Side-chain replacements in a minibinder against a mannitol phosphotransferase component

The target is the mannitol-specific phosphotransferase enzyme IIA component of Bacillus subtilis.

Target sequence: MQVLAKENIKLNQTVSSKEEAIKLAGQTLIDNGYVTEDYISKMFEREETSSTFMGNFIAIPHGTEEAKSEVLHSGISIIQIPEGVEYGEGNTAKVVFGIAGKNNEHLDILSNIAIICSEEENIERLISAKSEEDLIAIFNEVN

Starting binder sequence: MSAEGRYTKNVLNWFLVDPDDEEFQRDAPEVIALYNRIKASGDLDEQARLFREMLAKLKAFLR

Predicted complex (target, then binder):
């Protein structure tokens, strides 16, 4: 199963809250067979420890360490929210990556996202992308 | 701290490590050396190269 496929991407979404964004990112992973239904609650548990906002309009919600048993396949969901959503502490998220990693694959996933998002050009490309294929291409450039 | 240093620290925290923790500093000196070089660098190309190298060392440390 691919870590990132067209079905994992939700373009041009509007959400009203941080919680709705996290739920949508997790539900996308559930709907496409990457995680069990319990994974969303683990994502909220993880968020209670500290925010998953990484800066530059990017958030990376993911489950607790104990949530590894809920991960069926490693995967990324991408929720593009061009108008933004409040993500706590005055932060605004415009691209939300739901992350699930199996067998230490989360290290590679987080590393790739961190490399992509270290460049402001790539942040603009993520926010302004018009197709799922454009988002997939950004990830393929890092790999 | 520079914007690149803050981003790099945030990335380390995602991996559940703290570059200011003395135990981590002792256990992962190569990661710390690269982190410090990123913070001190004023060159974007050098920072990008060091960042990729730091992530490789970090992944090896965590495996």
């Amino acid at each position: 199963m691919q870590v990132l496929a067209k079905e994992n991407i939700k373009l041009n979404q509007t959400v009203s809250s941080k919680e709705e964004a996290i739920k949508l990112a997790g539900q996308t992973l559930i709907d496409n067979g990457y995680v069990t239904e319990d994974y969303i609650s683990k994502m909220f548990e993880r968020e209670e420890t500290s925010s998953t906002f990484m800066g530059n309009f990017i958030a990376i919600p993911h489950g607790t360490e104990e949530a590894k048993s809920e991960v069926l396949h490693s995967g990324i969901s991408i929720i593009q929210i061009p108008e933004g959503v409040e993500y706590g502490e005055g932060n605004t998220a415009k691209v939300v990556f739901g992350i699930a990693g199996k067998n230490n694959e989360h290290l590679d996933i987080l590393s790739n996202i961190a490399i992509i998002c270290s460049e402001e050009e790539n942040i603009e490309r993520l926010i302004s992308a018009k197709s799922e294929e454009d988002l997939i291409a950004i990830f393929n450039e890092v790999n | 701290m520079s914007a690149e240093g803050r981003y790099t620290k945030n990335v380390l925290n995602w991996f559940l490590v703290d570059p200011d923790d003395e135990e981590f500093q002792r256990d992962a000196p190569e990661v710390i050396a690269l982190y410090n070089r990123i913070k001190a660098s004023g060159d974007l190309d050098e920072q990008a190269r060091l960042f990729r190298e730091m992530l490789a060392k970090l992944k090896a440390f965590l495996r």

None of these binders has been made or assayed, so every structure and every effect on binding is a computed prediction.

The first mutant combines D45R, F51L and R52K, and is predicted to be advantageous. All three lie in the binder's fourth helix. Phe51 rests against the target's Ala114 and Ile115, whereas the smaller leucine only grazes them and Ser118. Lysine at 52 keeps the arginine's contact with target Ile115, and position 45 has no lasting contact either way. The contacts do not explain the gain. This mutant becomes the working design.

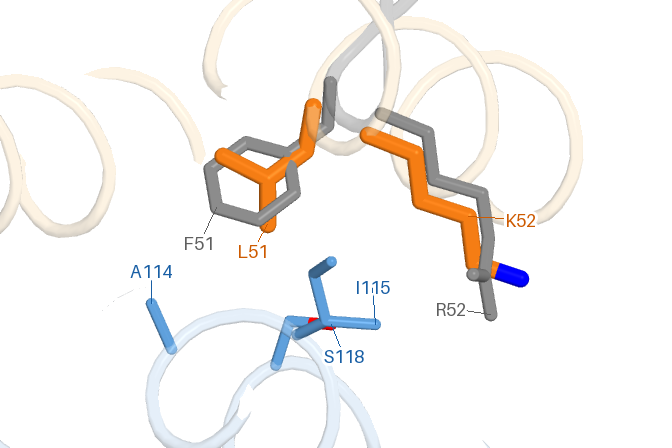
F51L and R52K beside target Ala114, Ile115 and Ser118, with old side chains in gray, new ones in orange and target residues in blue. Only one of the repeated predictions is pictured each time, with dashes for its possible hydrogen bonds; a bond that most other predictions lack is treated as absent in the text.

N10L is predicted to be tolerated, with no real change. In the binder's first helix, asparagine and leucine alike just brush the target's Met54, so the added hydrophobicity seems to find little use. The working design keeps Asn10.

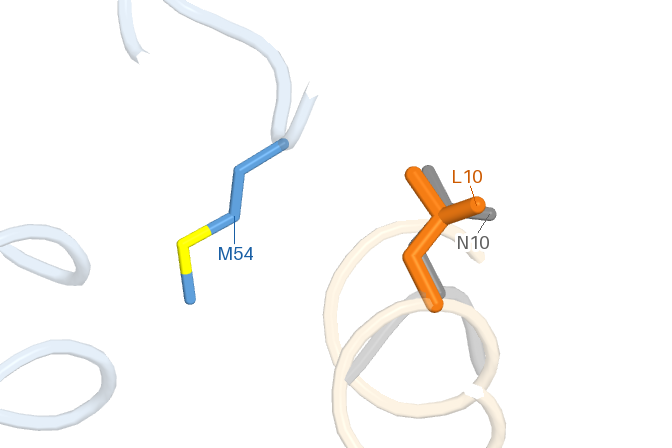
N10L beside target Met54.

Together, K52L and K59R are predicted to be severely damaging. In the working design, Lys52 lies against target Ile115, while Lys59 touches the target's Leu107 and Ser111 and forms a salt bridge with its Asp108. The mutant cannot be placed reliably on the target. Since arginine preserves the charge at 59, the leucine is the likelier cause, though neither replacement is examined alone. Both are dropped.

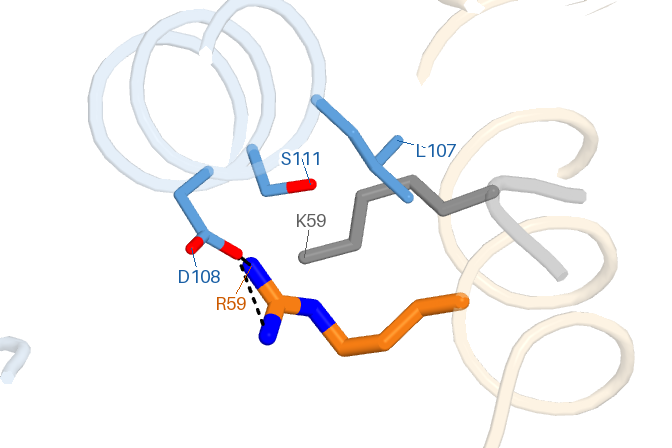
K59R with target Leu107, Asp108 and Ser111.

The pairing of Y7I with W14S is predicted to be damaging. The binder's Tyr7 contacts target Met54 and Ser118 and hydrogen-bonds to the backbone of Ala114 and Ser118; isoleucine has no hydroxyl and merely skims the target loop from Met54 to Asn56. The binder's Trp14 covers target Ser51 through Met54, Ile60 and His62, while serine makes only a backbone hydrogen bond to His62. New contacts from binder Asn10 and Val11 to target Met54 apparently fail to compensate, and the working design stands.

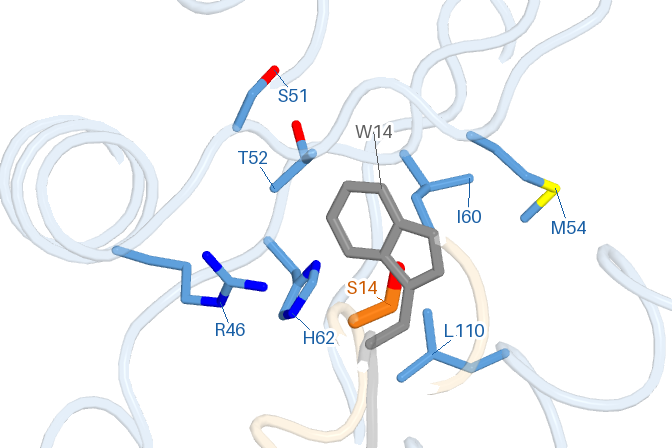
W14S among target Arg46, Thr52, Met54, Ile60, His62 and Leu110.

A mutant carrying K52M and K59Y is predicted to be strongly damaging, and is set aside. It has no dependable bound structure. Both lysines give way to neutral residues, and tyrosine cannot form the salt bridge to target Asp108, so the lost charge at either site may contribute.

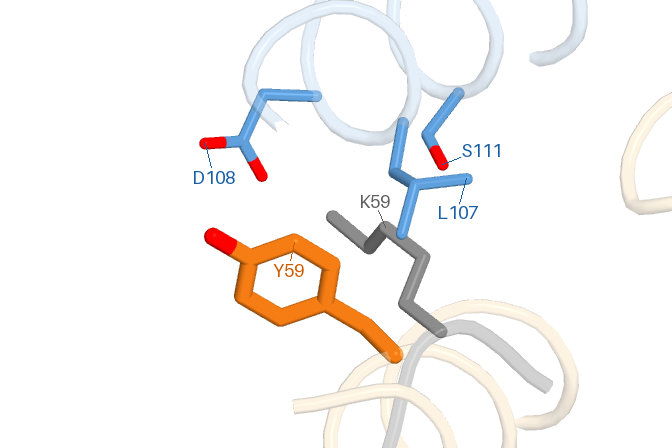
K59Y with target Leu107, Asp108 and Ser111.

Combining N10I and L55Y is predicted to be very damaging, leaving the binding mode uncertain. The binder's Leu55 sits against Ser111 and Ile115 on a target helix, where a tyrosine may be too long to fit. Position 10 has accepted leucine, although that does not clear the β-branched isoleucine. Neither replacement is kept.

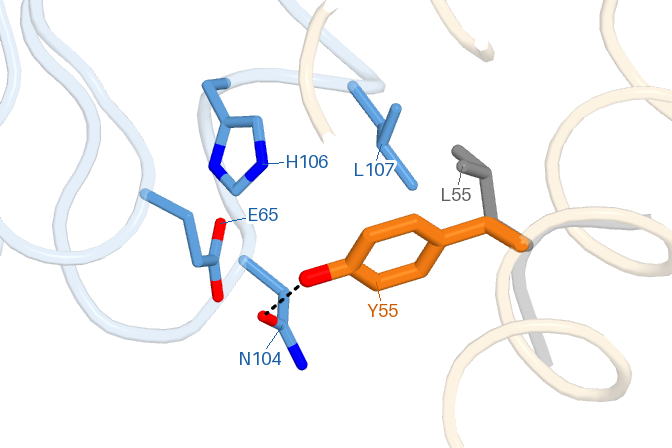
L55Y, with the old binder laid onto the new pose, near target Glu65, Asn104, His106 and Leu107.

The single replacement I32E is predicted to be severely damaging. Ile32, in the binder's third helix, has no persistent contact with the target, yet the mutant yields no trustworthy complex. The interface offers no explanation. Possibly the isoleucine helps hold the binder's helices together, and a carboxylate is costly to bury there. Ile32 stays.

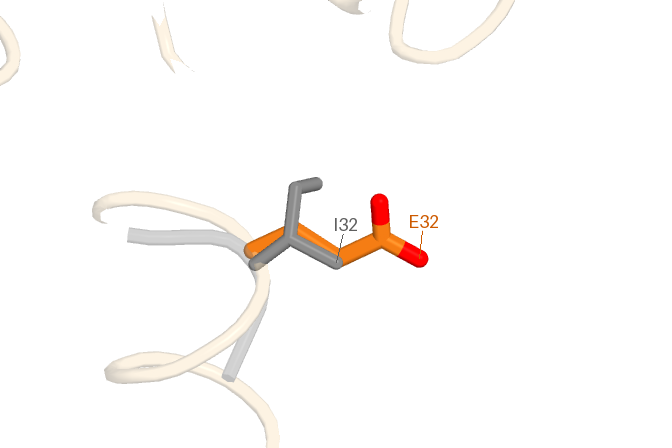
I32E, with no target residue near enough to be drawn.

E4T, Y7R and L55K are jointly predicted to be highly damaging and are not retained. The binder's Glu4 makes no regular contact, but its Tyr7 and Leu55 lie on largely nonpolar surface that includes target Met54 and Ile115. Charged side chains plausibly suit that surface poorly, though with no reliable placement of the mutant this remains an inference.

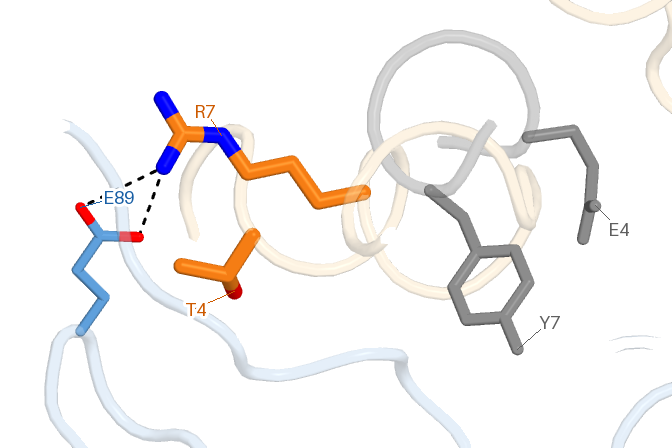
Y7R and E4T, with the old binder laid onto the new pose and target Glu89 drawn.

The mutant with W14V and A48I is predicted to be strongly advantageous. The binder's Val14 covers less of the target loop than tryptophan, but retains target Thr52 and Ile60, adds Leu110 and makes a backbone hydrogen bond to Arg46. In the fourth helix, Ile48 settles against target Glu119, which alanine scarcely reaches. The binder's Tyr7 also gains contact with target Gly55, Asn56 and Cys117. A compact residue at 14 may let the first helix seat better while the larger one at 48 fills a gap, but their shares cannot be separated. Both enter the working design.

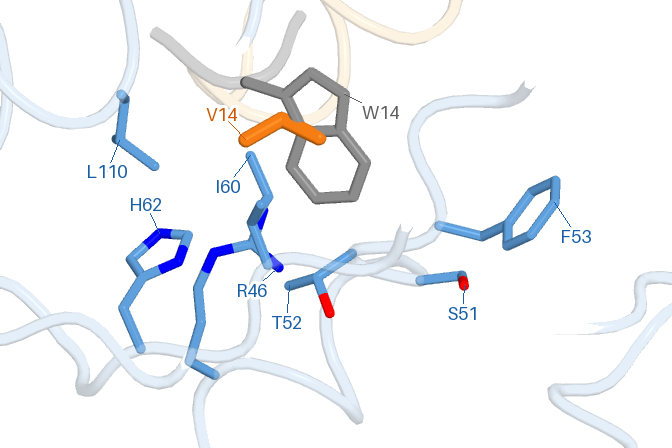
W14V among target Arg46, Thr52, Phe53, Ile60, His62 and Leu110.

K9N, L44Q and R63Q are predicted to be tolerated, with little net effect. Glutamine at the binder's C-terminus trades the salt bridge with target Asp108 for contact with Leu107, and binder Lys59 fits less closely against that aspartate. Position 9 stays out of contact, and Gln44 just reaches target Ser118 and Glu119. The losses may be offset by a hydrogen bond from binder Asn10 to the target's Met54 backbone and by binder Leu51 meeting target Ile115. The working design is unchanged.

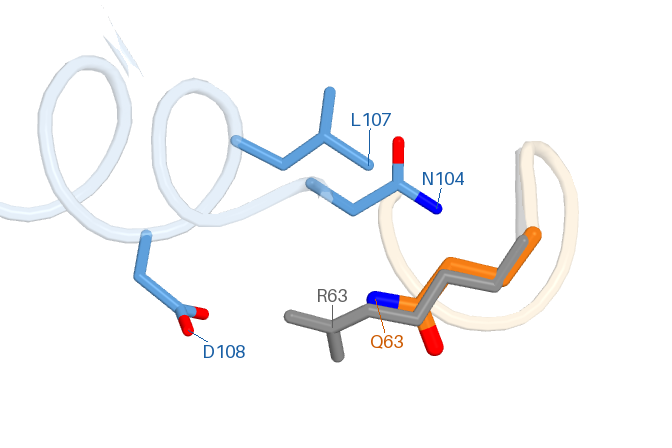
R63Q with target Asn104, Leu107 and Asp108.

Introducing L16G and K39V is predicted to be tolerated but neutral, and neither is adopted. Glycine gives up the contacts of the binder's loop residue Leu16 with target Arg46 and Thr49, while position 39 remains off the interface. The backbone hydrogen bond of binder Val14 moves from target Arg46 to His62, and binder Tyr7 leaves target Asn56. The binder's Arg63 exchanges its salt bridge for a backbone hydrogen bond with target Asn104. These edges of the interface seem able to rearrange at little cost.

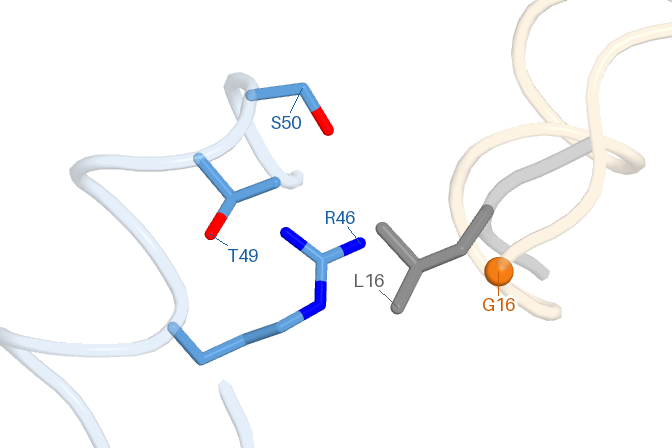
L16G beside target Arg46, Thr49 and Ser50.

Y7S with V11F is predicted to be very damaging, and no credible complex emerges. Serine removes the ring with which binder Tyr7 spans the target's Met54 loop and Ser118 helix. Phenylalanine may crowd the space that binder Val11 occupies against target Met54 and Ala114. Either could be responsible, and both are discarded.

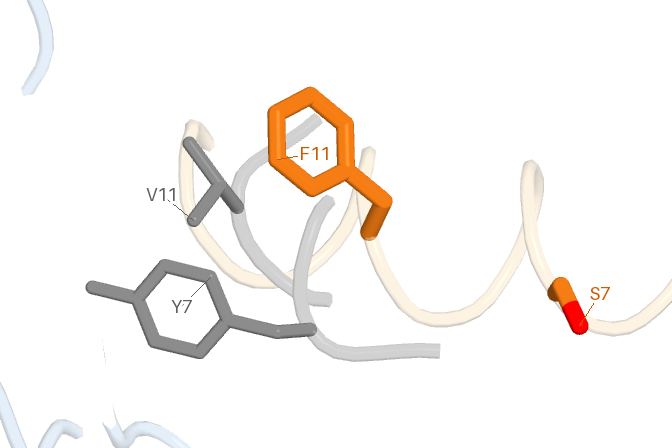
Y7S and V11F, with the old binder laid onto the new pose and no target residue close enough to draw.

On its own, R63W is predicted to be damaging. The tryptophan leans on target Asn104 in place of the salt bridge to Asp108. Binder Leu51 gains target Ile115, but the binder's Tyr7, Val14 and Phe15 lose target Gly55, Leu110 and Ser111, respectively. Because earlier mutants give up the same bridge without net harm, the loosening along the first helix is the more plausible cause. The working design retains Arg63.

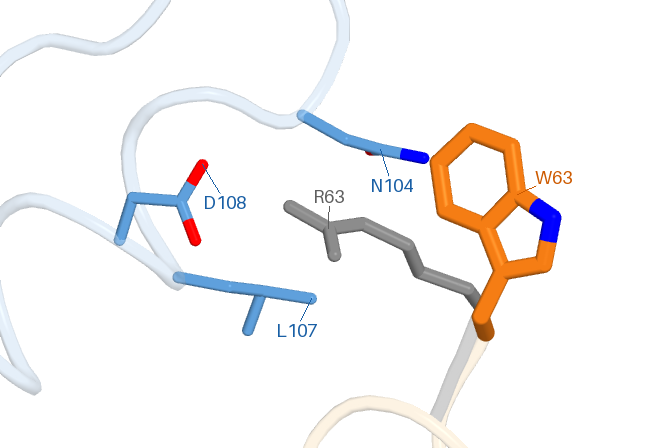
R63W with target Asn104, Leu107 and Asp108.

The triple mutant V11Y, L51M and K59H is predicted to be severely damaging and goes no further. Its position on the target is unresolved. An aromatic ring again replaces the binder's small Val11, and a mostly neutral histidine is a poor substitute for lysine opposite target Asp108. Methionine at the lightly engaged position 51 looks milder, but the effects are not separable.

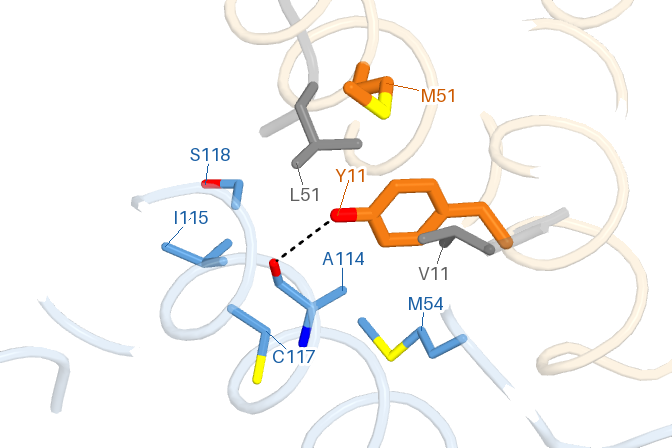
V11Y and L51M with target Met54, Ala114, Ile115, Cys117 and Ser118.

E4F alone is predicted to be advantageous. Where glutamate finds no stable partner, phenylalanine lies against target Ser118, and binder Asn10 gains a hydrogen bond to the backbone of target Met54. The ring probably extends the contact surface of the first helix, and removing a negative charge near target Glu119 might also help. Phe4 joins the working design.

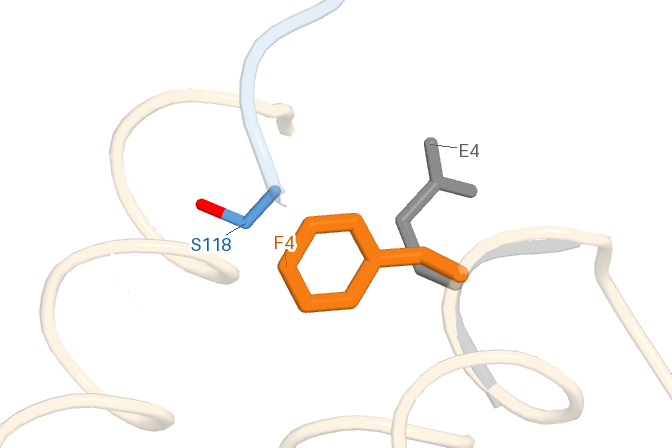
E4F beside target Ser118.

Making F15L and L62R together is predicted to be damaging. Leucine at 15 keeps target Leu107 and Leu110 but loses Ser111, while arginine at 62 still touches Leu107, bringing a charge to a nonpolar neighbor. The binder also loses the Asn10 hydrogen bond, the Arg63 salt bridge and the contact of Lys59 with target Ser111. This suggests a looser fit around the hydrophobic patch, and the pair is not carried forward.

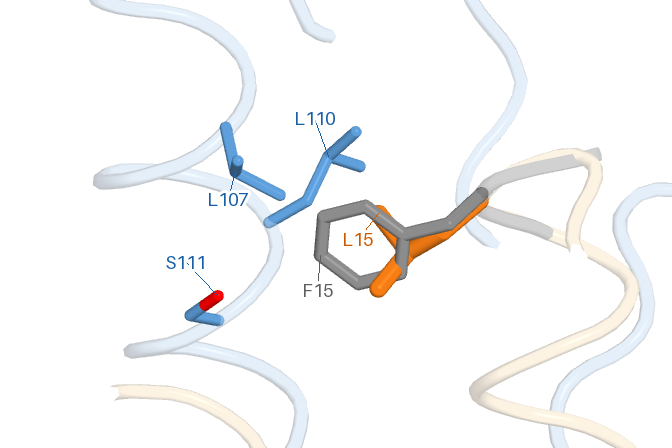
F15L with target Leu107, Leu110 and Ser111.

The combination of E23R, K39R and L44K is predicted to be tolerated, without clear benefit. Binder positions 23 and 39 do not engage the target. Lys44 forms a new salt bridge with target Glu120, but the binder's Asn10 loses its hydrogen bond and its Phe15 parts from target Ser111. A peripheral ion pair competes with water and may add little. The working design stays as it is.

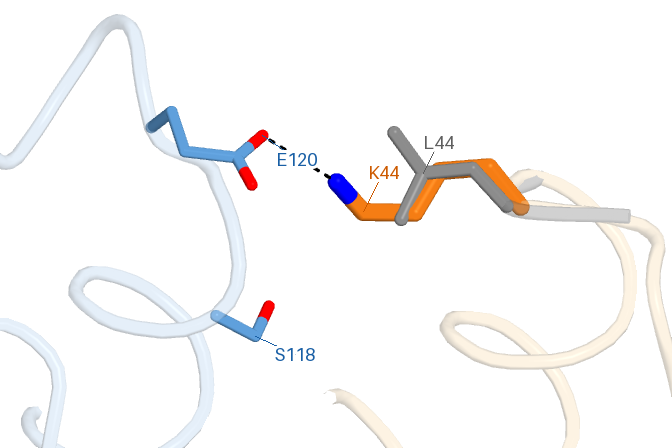
L44K with target Ser118 and Glu120.

V14L, R26E and K59R are predicted to be tolerated, leaving the mutant about level with the working design. Leucine at 14 keeps target Thr52 and Ile60 and adds Met54, but gives up Leu110 and the hydrogen bond to Arg46, which binder Leu16 also leaves. Arginine at 59 preserves the lysine's contacts and salt bridge and adds a hydrogen bond to target Ser111. Binder Arg63 gains target Leu107, and position 26 stays out of contact. None is adopted, but the acceptance of arginine here strengthens the suspicion that K52L harms the earlier pair.

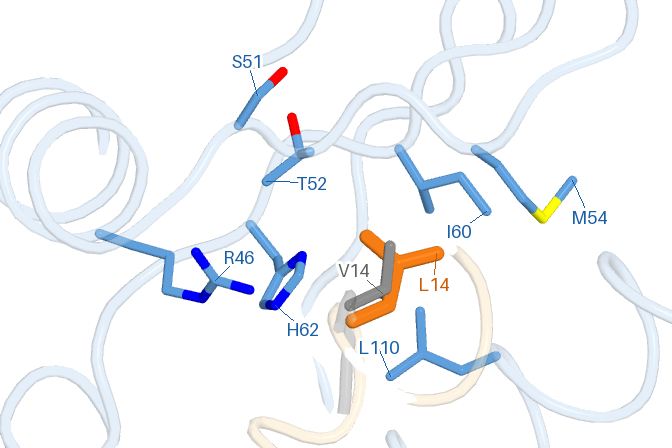
V14L among target Arg46, Thr52, Met54, Ile60, His62 and Leu110.

The best design of the series carries E4F, W14V, D45R, A48I, F51L and R52K. Relative to the start, this set is predicted to be strongly advantageous, and the interface is modelled with confidence.

Final binder sequence: MSAFGRYTKNVLNVFLVDPDDEEFQRDAPEVIALYNRIKASGDLREQIRLLKEMLAKLKAFLR

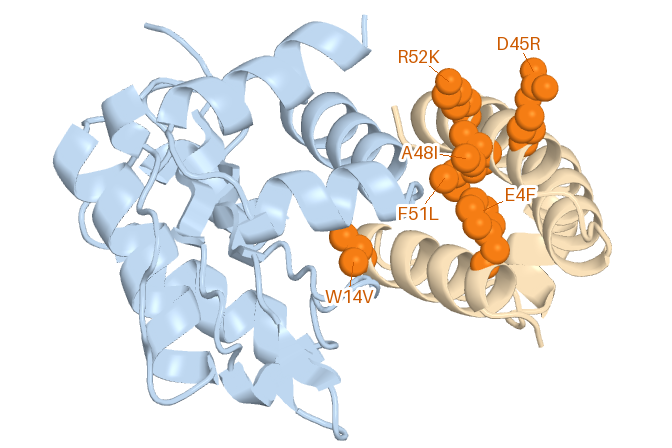
The whole final complex, with the target in pale blue, the binder in pale orange and side chains that differ from the start as orange spheres.

The predictions favor a binder that lays two largely nonpolar helical faces along the target's Leu107 to Ser118 helix and the neighboring Met54 loop. On the binder's first helix, they favor phenylalanine at 4, a tyrosine at 7 that offers both a ring and hydrogen bonding, a small valine at 11, an aliphatic valine or leucine at 14, and phenylalanine at 15. On the fourth helix, the favored designs have isoleucine at 48, leucines at 55 and 62, lysine at 52, and lysine or arginine at 59 to pair with target Asp108. The binder's Leu16 contacts and its salt bridges from 44 or 63 appear optional.

The predictions disfavor tryptophan at binder position 63 and glutamate at 32, even though the latter lies outside the interface. On the weaker evidence of combined replacements, they also discourage removing the aromatic rings at 7 or 15, serine at 14, aromatic bulk at 11 or 55, charge at 55 or 62, and loss of the positive charge at 52 or 59.